# A nanobody against an Amphi-Trp domain protein from Nibricoccus aquaticus

The surface this nanobody covers has two main parts: a set of strands rich in hydrophobic side chains, and a loop near the C-terminus. The target is an Amphi-Trp domain-containing protein from Nibricoccus aquaticus, possibly just one domain of it. Every structure and binding effect described here is computed, and none is measured.

Target sequence: MASNRTLLAALSEQLEPKGTFVLGGESIILLGQKKLKVGERYPITFEGAVYELEITAIETTRFSVRYKNEEITRPIVITKSGK

Starting nanobody, 125 residues: QVQLVESGGGSVQAGGSLRLSCAASGTFSRIVNFGWFRQAPGKEREGVAALFIGPGLTYYADSVKGRFTVSLDNAKNTVYLQMNSLKPEDTALYYCAAQVVLDTDEERGPLTDYWGQGTQVTVSA

Structure prediction before any mutation:
Amino acid sequence: MASNRTLLAALSEQLEPKGTFVLGGESIILLGQKKLKVGERYPITFEGAVYELEITAIETTRFSVRYKNEEITRPIVITKSGK
Amino acid sequence: QVQLVESGGGSVQAGGSLRLSCAASGTFSRIVNFGWFRQAPGKEREGVAALFIGPGLTYYADSVKGRFTVSLDNAKNTVYLQMNSLKPEDTALYYCAAQVVLDTDEERGPLTDYWGQGTQVTVSA
């Protein structure tokens, strides 16, 4: 069984960040087709199970997610062709 | 490498309308999103509206929702902010911002932020 940190790393790689925007004190990230604020959760299916990742930080070029007591920060890397 | 130029600011009485424009030019693979920000004297800069170009999704701060509309002319790389029912509280320097994927050899690249110099909007009571 993978540790929660190893699992979180794998789950976070499945995320498809499309961009961010900061509105006053609120930050928004677009993951796939879903917009999320800090504190909101994103469901992700991995190997037949559904996990929920909490958004803990959103910055212009990176974002952070949490699963259980583990947290990871990911860069926002976008394909040049779009989508 | 990327320049953003705002225009369309000015003075208007409360209840009036203005349309801001922001034209993007320069060297880039594509623009991912546009945002409008504003800063009133003595206040921190705040985000007002955003447009995520791929999915076509828009966002608005609560204070402007229903009154402001962001739109895009993709052929001109120009984003607009239509501001209706203006209030004195909307008085601020308005900035355009964009997140851009720069032209590189890699298929995927990091987002890079660009900002305009701002255009003044003044709303009198």

Numbering is sequential along each chain, with no antibody scheme. In the starting model, the binder's Phe37, Ala50 and Phe52 gather around target Phe21, while its Asn33 and Gln99 hydrogen-bond to target Thr20. CDR3, helped by CDR1, holds the target loop from Ile76 to Gly82. All changes are in the binder, and each variant is compared with the parent sequence, the best design up to that point.

(1) The variant with p.Asn33Tyr and p.Phe52Ser looks, in the prediction, like a worse binder than the parent sequence. Asn33 hydrogen-bonds to the backbone of target Thr20, and Phe52 in CDR2 covers target Gly19, Thr20, Phe21 and Leu30. The variant cannot be placed with confidence, so its contacts are unknown. Crowding a polar site and stripping a ring from a hydrophobic one could each do harm.

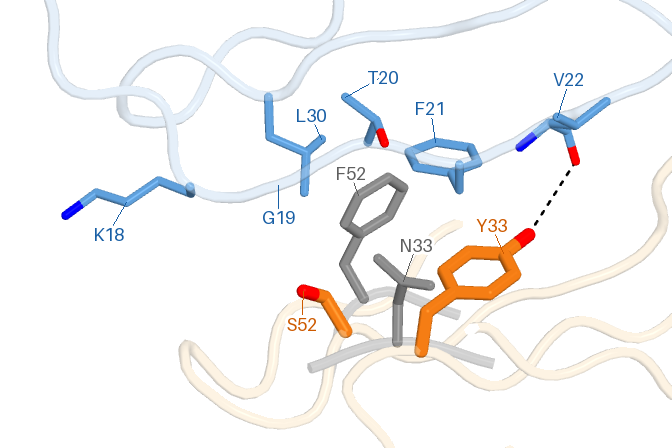
The p.Phe52Ser and p.Asn33Tyr sites near target Thr20, Phe21 and Leu30, with old side chains gray, new ones orange and target residues blue. In every panel, a dashed line is a polar contact in that particular model; the discussion ignores those that don't recur across predictions.

(2) Together, p.Asp103Leu and p.Asp113Gly are expected to leave affinity about intact. In the parent's CDR3, Asp103 forms a salt bridge with target Lys80, and Asp113 hydrogen-bonds to target Thr60. Neither carboxylate seems essential, although the variant's binding geometry is too uncertain to show what replaces them.

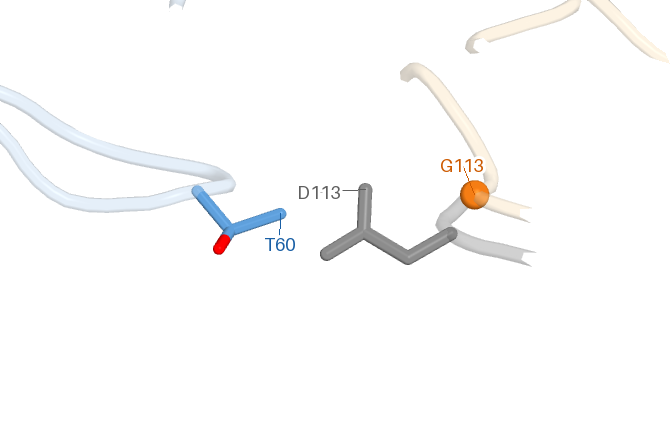
The p.Asp113Gly site and target Thr60.

(3) Introduced into this binder, p.Gly54Ser and p.Asp113Arg are a large predicted improvement, and the variant becomes the parent sequence. Position 113 gives up target Thr60 for a hydrogen bond to the Thr20 backbone, which arginine's long, hydrogen-donating side chain suits. Ser54 grazes target Lys18, where glycine had no steady contact. The binder's Val32, Phe52 and Pro55 also gain contacts with target Ile78, Lys18 and Gln33, respectively. Either change could drive this broader fit.

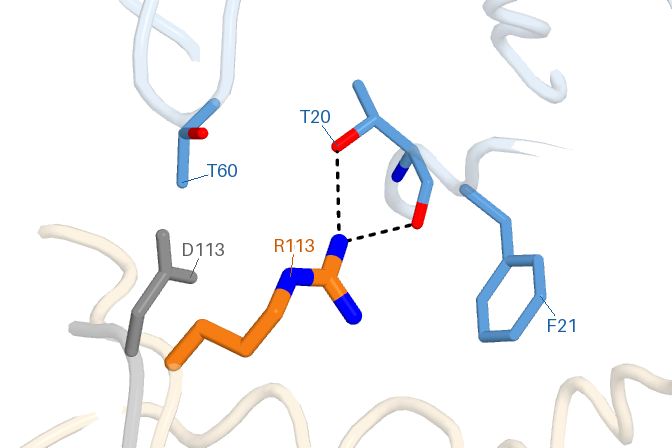
The p.Asp113Arg site with target Thr20, Phe21 and Thr60.

(4) Given p.Phe34Trp, p.Phe52Leu and p.Arg108Leu, the binder is predicted to bind far worse. In the parent, Phe34 only brushes target Phe21, Phe52 spreads over Lys18 to Phe21 plus Ile28 and Leu30, and Arg108 lies along Val77 to Thr79. No reliable arrangement emerges for the variant. Leucine may be too small to replace the Phe52 ring, but the other changes could be equally responsible.

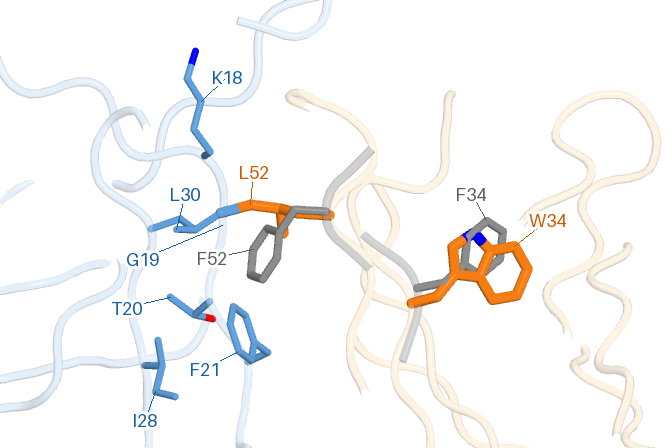
The p.Phe52Leu and p.Phe34Trp sites with target Lys18 to Phe21, Ile28 and Leu30.

(5) After p.Val101Leu, p.Arg108Glu and p.Arg113Leu, the binder shows a computed loss in affinity. Leu101 and Glu108 stay against the target's C-terminal loop, but both lose Ile78. Leu113 cannot donate arginine's hydrogen bond to target Thr20, and the binder's Asn33 loses its bond there too. Both parts of the interface appear to loosen.

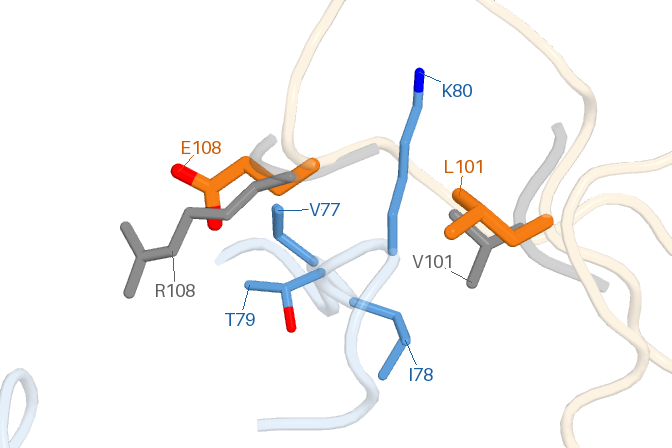
The p.Arg108Glu and p.Val101Leu sites beside target Val77 to Lys80.

(6) With p.Arg30Tyr and p.Arg113Asn, interaction with the target is predicted to be disfavoured. Tyr30 in CDR1 keeps the hydrogen bond to the target's Thr79 backbone and trades Gly82 for Ile78 and Lys80. Asn113, apparently too short for the Thr20 backbone, merely skims target Thr60 and Thr61. The binder's Asn33 also lets go of Thr20, so the cost may lie on the strand side.

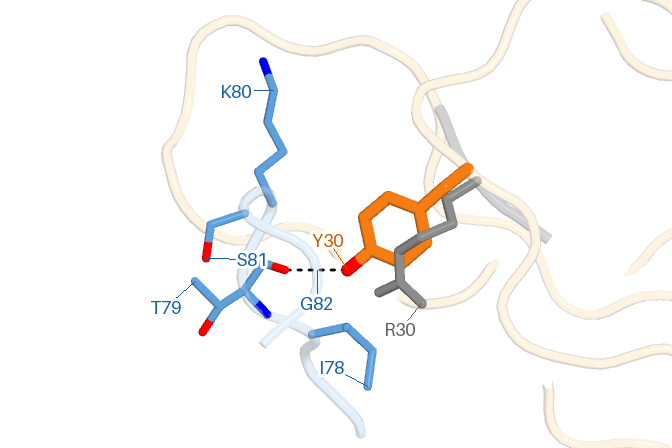
The p.Arg30Tyr site and target Ile78 to Gly82.

(7) The variant with p.Ser29Phe and p.Arg113Leu looks like neither a better nor a worse binder in the prediction. Ser29's contact with target Lys80 and Arg113's bond to target Thr20 both go, and neither replacement finds a steady partner. The contacts do not explain this tolerance, but it shows that the arginine is not always needed. The parent sequence stays.

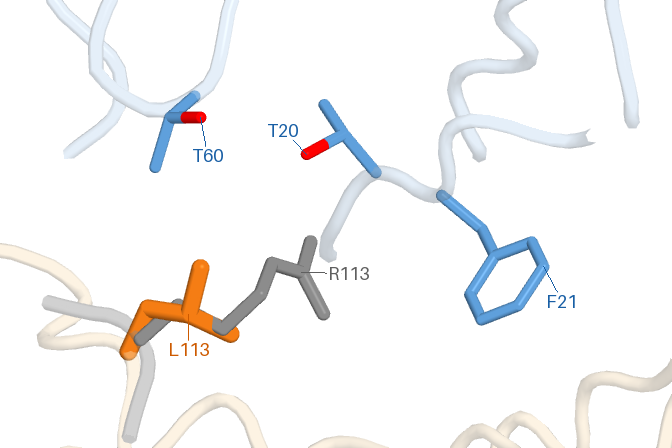
The p.Arg113Leu site with target Thr20, Phe21 and Thr60.

(8) The pair p.Gly35Pro and p.Val101Ala is expected to lower affinity. Pro35 loses glycine's slight contact with target Phe21, while the smaller Ala101 keeps target Ile78 but loses Lys80. The binder's Phe37 slides from target Phe21 to Val22, and its Phe52 leaves Thr20 and Ile28. Proline may distort the binder's strand enough to shift this face.

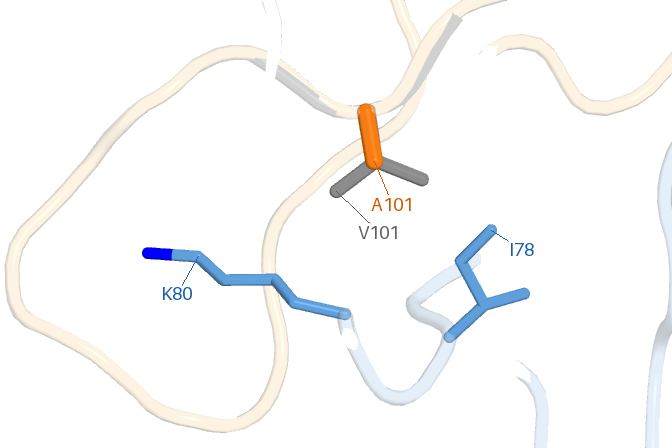
The p.Val101Ala site with target Ile78 and Lys80.

(9) Introduced together, p.Arg30Tyr and p.Ala50Val are a large predicted improvement, and both pass into the parent sequence. Tyr30 lies against target Ile78 and Gly82, without arginine's bond to the Thr79 backbone. Val50 meets target Phe21 as alanine did, while the binder's Phe52 comes off that ring. Valine's extra methyl groups plausibly fill the space better. Since Tyr30 also appeared in a weaker variant, I suspect valine, though it is not tested alone.

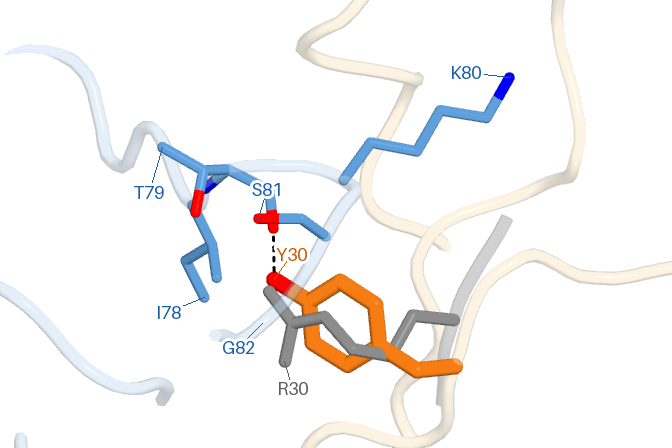
The p.Arg30Tyr site beside target Ile78, Lys80 and Gly82.

(10) If the binder is given p.Val50Ala and p.Glu107Asp, it is predicted to bind far worse. Ala50 still touches target Phe21, and Asp107 keeps the main-chain hydrogen bond to target Lys80. The binder's Phe52 even returns to Phe21. The contacts alone do not explain so large a drop, but it fits the idea that bulk at position 50 matters.

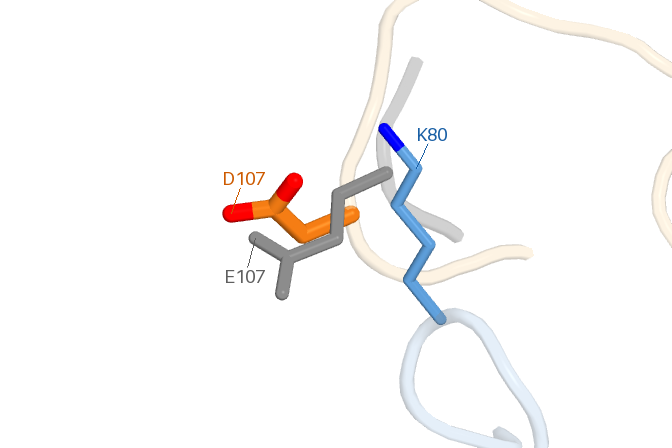
The p.Glu107Asp site and target Lys80.

(11) After p.Gln99Gly and p.Asp105Glu, the binder shows a modelled loss in affinity. Gln99 hydrogen-bonds to both the backbone and side chain of target Thr20, and glycine has nothing to offer in its place. Glu105 loses only a marginal contact with target Lys80, so the missing glutamine amide is the likelier cause.

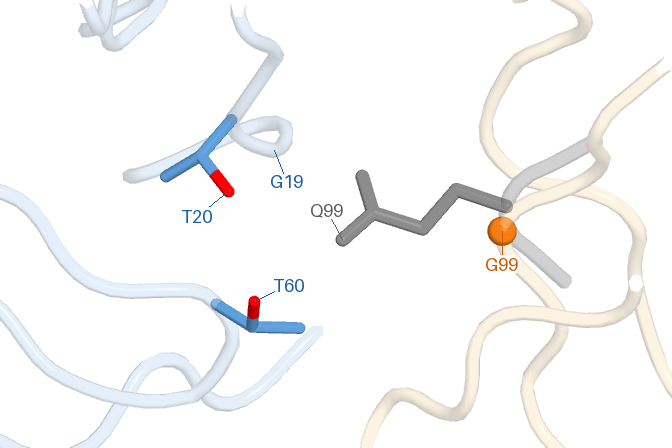
The p.Gln99Gly site with target Gly19, Thr20 and Thr60.

(12) Under p.Gly35Ser and p.Glu107Ser, binding is predicted to be disfavoured. Ser35 still grazes target Phe21, and Ser107 keeps the main-chain bond to target Lys80. Yet the binder's Phe37 again moves to target Val22, and its Phe52 leaves Thr20 and Ile28. The same shift accompanied proline, suggesting that position 35 has little room for a side chain.

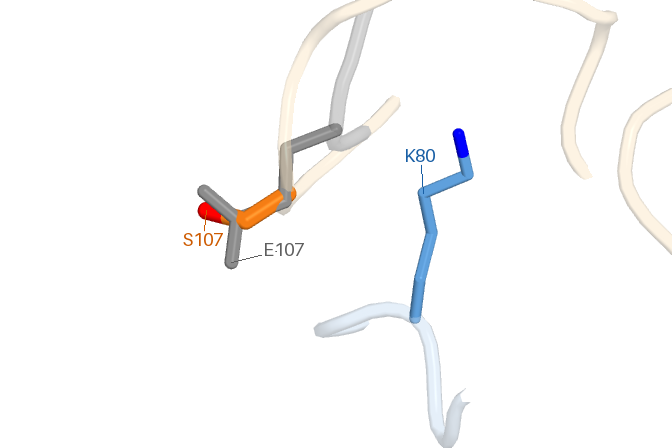
The p.Glu107Ser site and target Lys80.

(13) The variant with p.Glu106Tyr and p.Arg113Ser looks like a worse binder in the model. Tyr106 gives up a faint contact with target Lys80, and Ser113 loses the bond to the target's Thr20 backbone. The binder's Gln99 also loses its bonds to Thr20, so this wider disruption may matter more than the arginine's own bond.

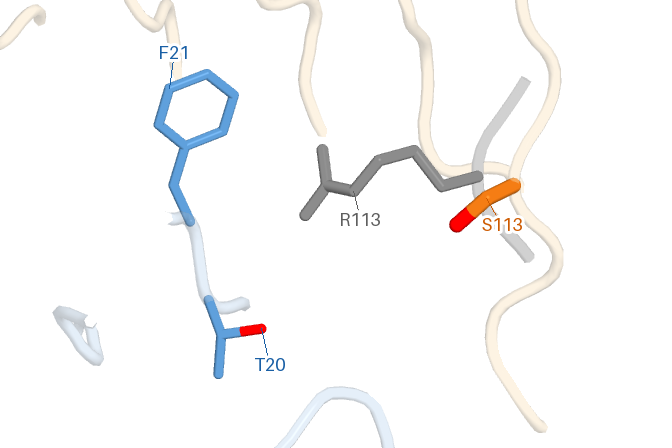
The p.Arg113Ser site with target Thr20 and Phe21.

(14) Together, p.Val50Asp and p.Thr104Ile are expected to lower affinity sharply. Asp50 stays against target Phe21, putting a carboxylate on a hydrophobic surface where shedding its water is probably costly. The binder's Phe37 leaves Phe21, and its Phe52 leaves target Thr20 and Ile28. Ile104 also loses the backbone-mediated bond to target Lys80, which may add to the penalty.

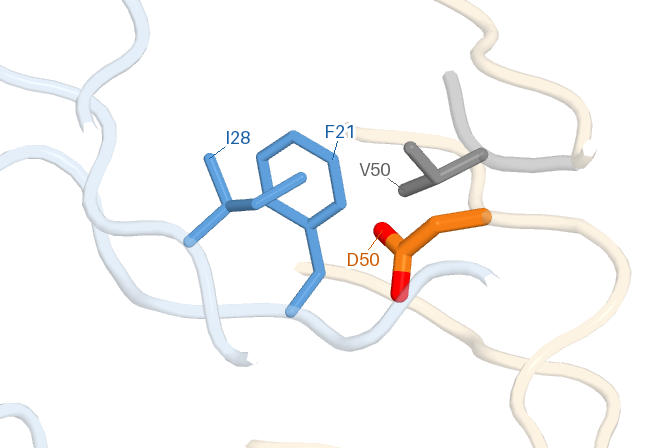
The p.Val50Asp site with target Phe21 and Ile28.

(15) Introduced into this binder, p.Tyr30Arg, p.Glu107Asp and p.Pro110Lys are a predicted improvement, giving a new parent sequence. The restored Arg30 touches target Ser81 instead of Ile78 and Gly82. Asp107 loses the bond to target Lys80, and Lys110 just reaches target Ile76, where proline had no steady contact. These contacts do not explain the gain. Still, a better design containing Asp107 and lacking Tyr30 strengthens the case for Val50 in variants 9 and 10.

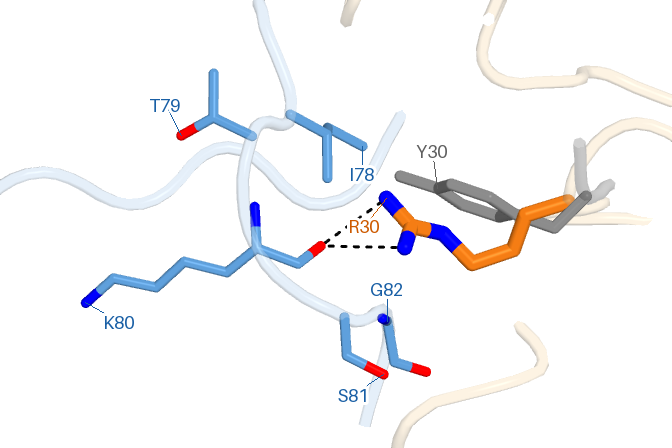
The p.Tyr30Arg site and target Ile78 to Gly82, including Ser81.

(16) Given p.Arg108Ile, p.Gly109Ile and p.Lys110Ile, the binder is predicted to bind worse. Positions 108 and 110 lose light contacts with target Val77 and Ile76. Gly109's main-chain hydrogen bond to target Ile78 also goes, leaving Ile109 loosely beside the loop. Although this stretch of target is hydrophobic, a run of β-branched residues probably keeps CDR3 from taking the shape needed to pair with it.

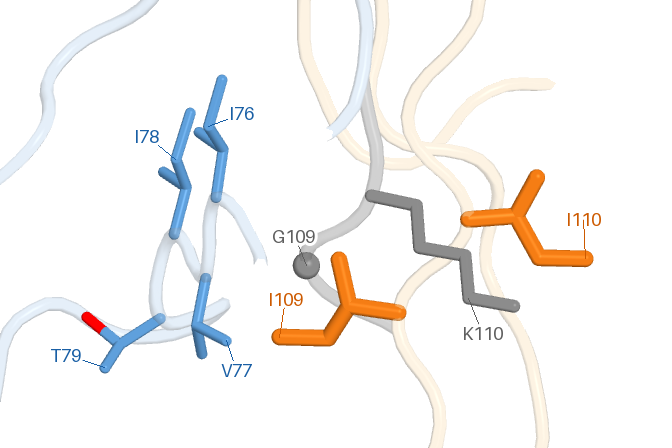
The p.Gly109Ile and p.Lys110Ile sites along target Ile76 to Thr79.

(17) After p.Tyr59Asp, p.Gln99Thr and p.Arg113Asn, the binder shows a computed loss in affinity. Asp59 adds a salt bridge to target Lys35, which tyrosine only rested against, and touches target Leu23. However, the shorter Thr99 and Asn113 both lose target Thr20, as do the binder's Asn33 and Phe52. The new charge pair apparently cannot make up for that.

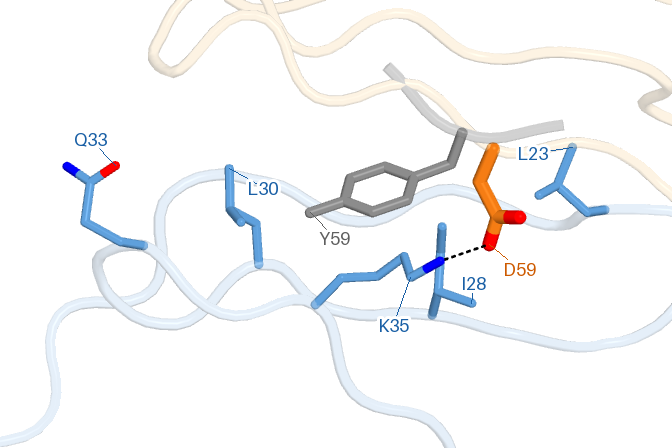
The p.Tyr59Asp site with target Leu23, Ile28, Leu30, Gln33 and Lys35.

The best design overall is variant 15, which has a confidently modelled interface and is predicted to bind far better than the start. It carries p.Ala50Val, p.Gly54Ser, p.Glu107Asp, p.Pro110Lys and p.Asp113Arg, with position 30 back to arginine.

Final sequence: QVQLVESGGGSVQAGGSLRLSCAASGTFSRIVNFGWFRQAPGKEREGVAVLFISPGLTYYADSVKGRFTVSLDNAKNTVYLQMNSLKPEDTALYYCAAQVVLDTDEDRGKLTRYWGQGTQVTVSA

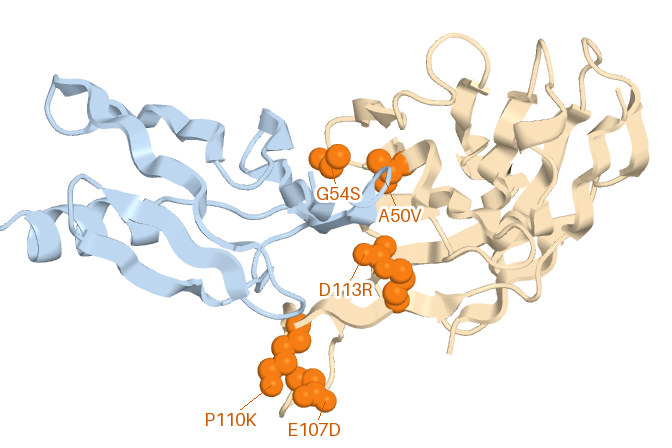
The final complex, with the target pale blue, the binder pale orange and side chains that differ from the start as orange spheres.

On the target's strands, the predictions favor hydrophobic packing beside a group of hydrogen bonds. Target Phe21 is best met by the binder's Phe37 and a compact hydrophobe at position 50, where designs with valine fare far better than their alanine or aspartate variants. The binder's Phe52 supplies a broad ring over target Gly19, Thr20, Ile28 and Leu30. Target Thr20 wants polar partners with enough reach: Asn33, Gln99 and Arg113, although one variant tolerates leucine at 113.

At the target's C-terminal loop, the predictions favor modest hydrophobic side chains and main-chain pairing. The binder's Val32, Val101 and Leu111 surround target Ile78, Gly109 bonds to its backbone, and Ser54 bonds to the backbone of target Gly82. The starting contacts with target Lys80 appear dispensable.

Because changes always come in combination, each preference is an inference. With that caution, the predictions favor keeping glycine at binder positions 35 and 109, and avoiding charge against target Phe21, smaller residues at binder position 52, and shortened side chains that give up the hydrogen bonds to target Thr20.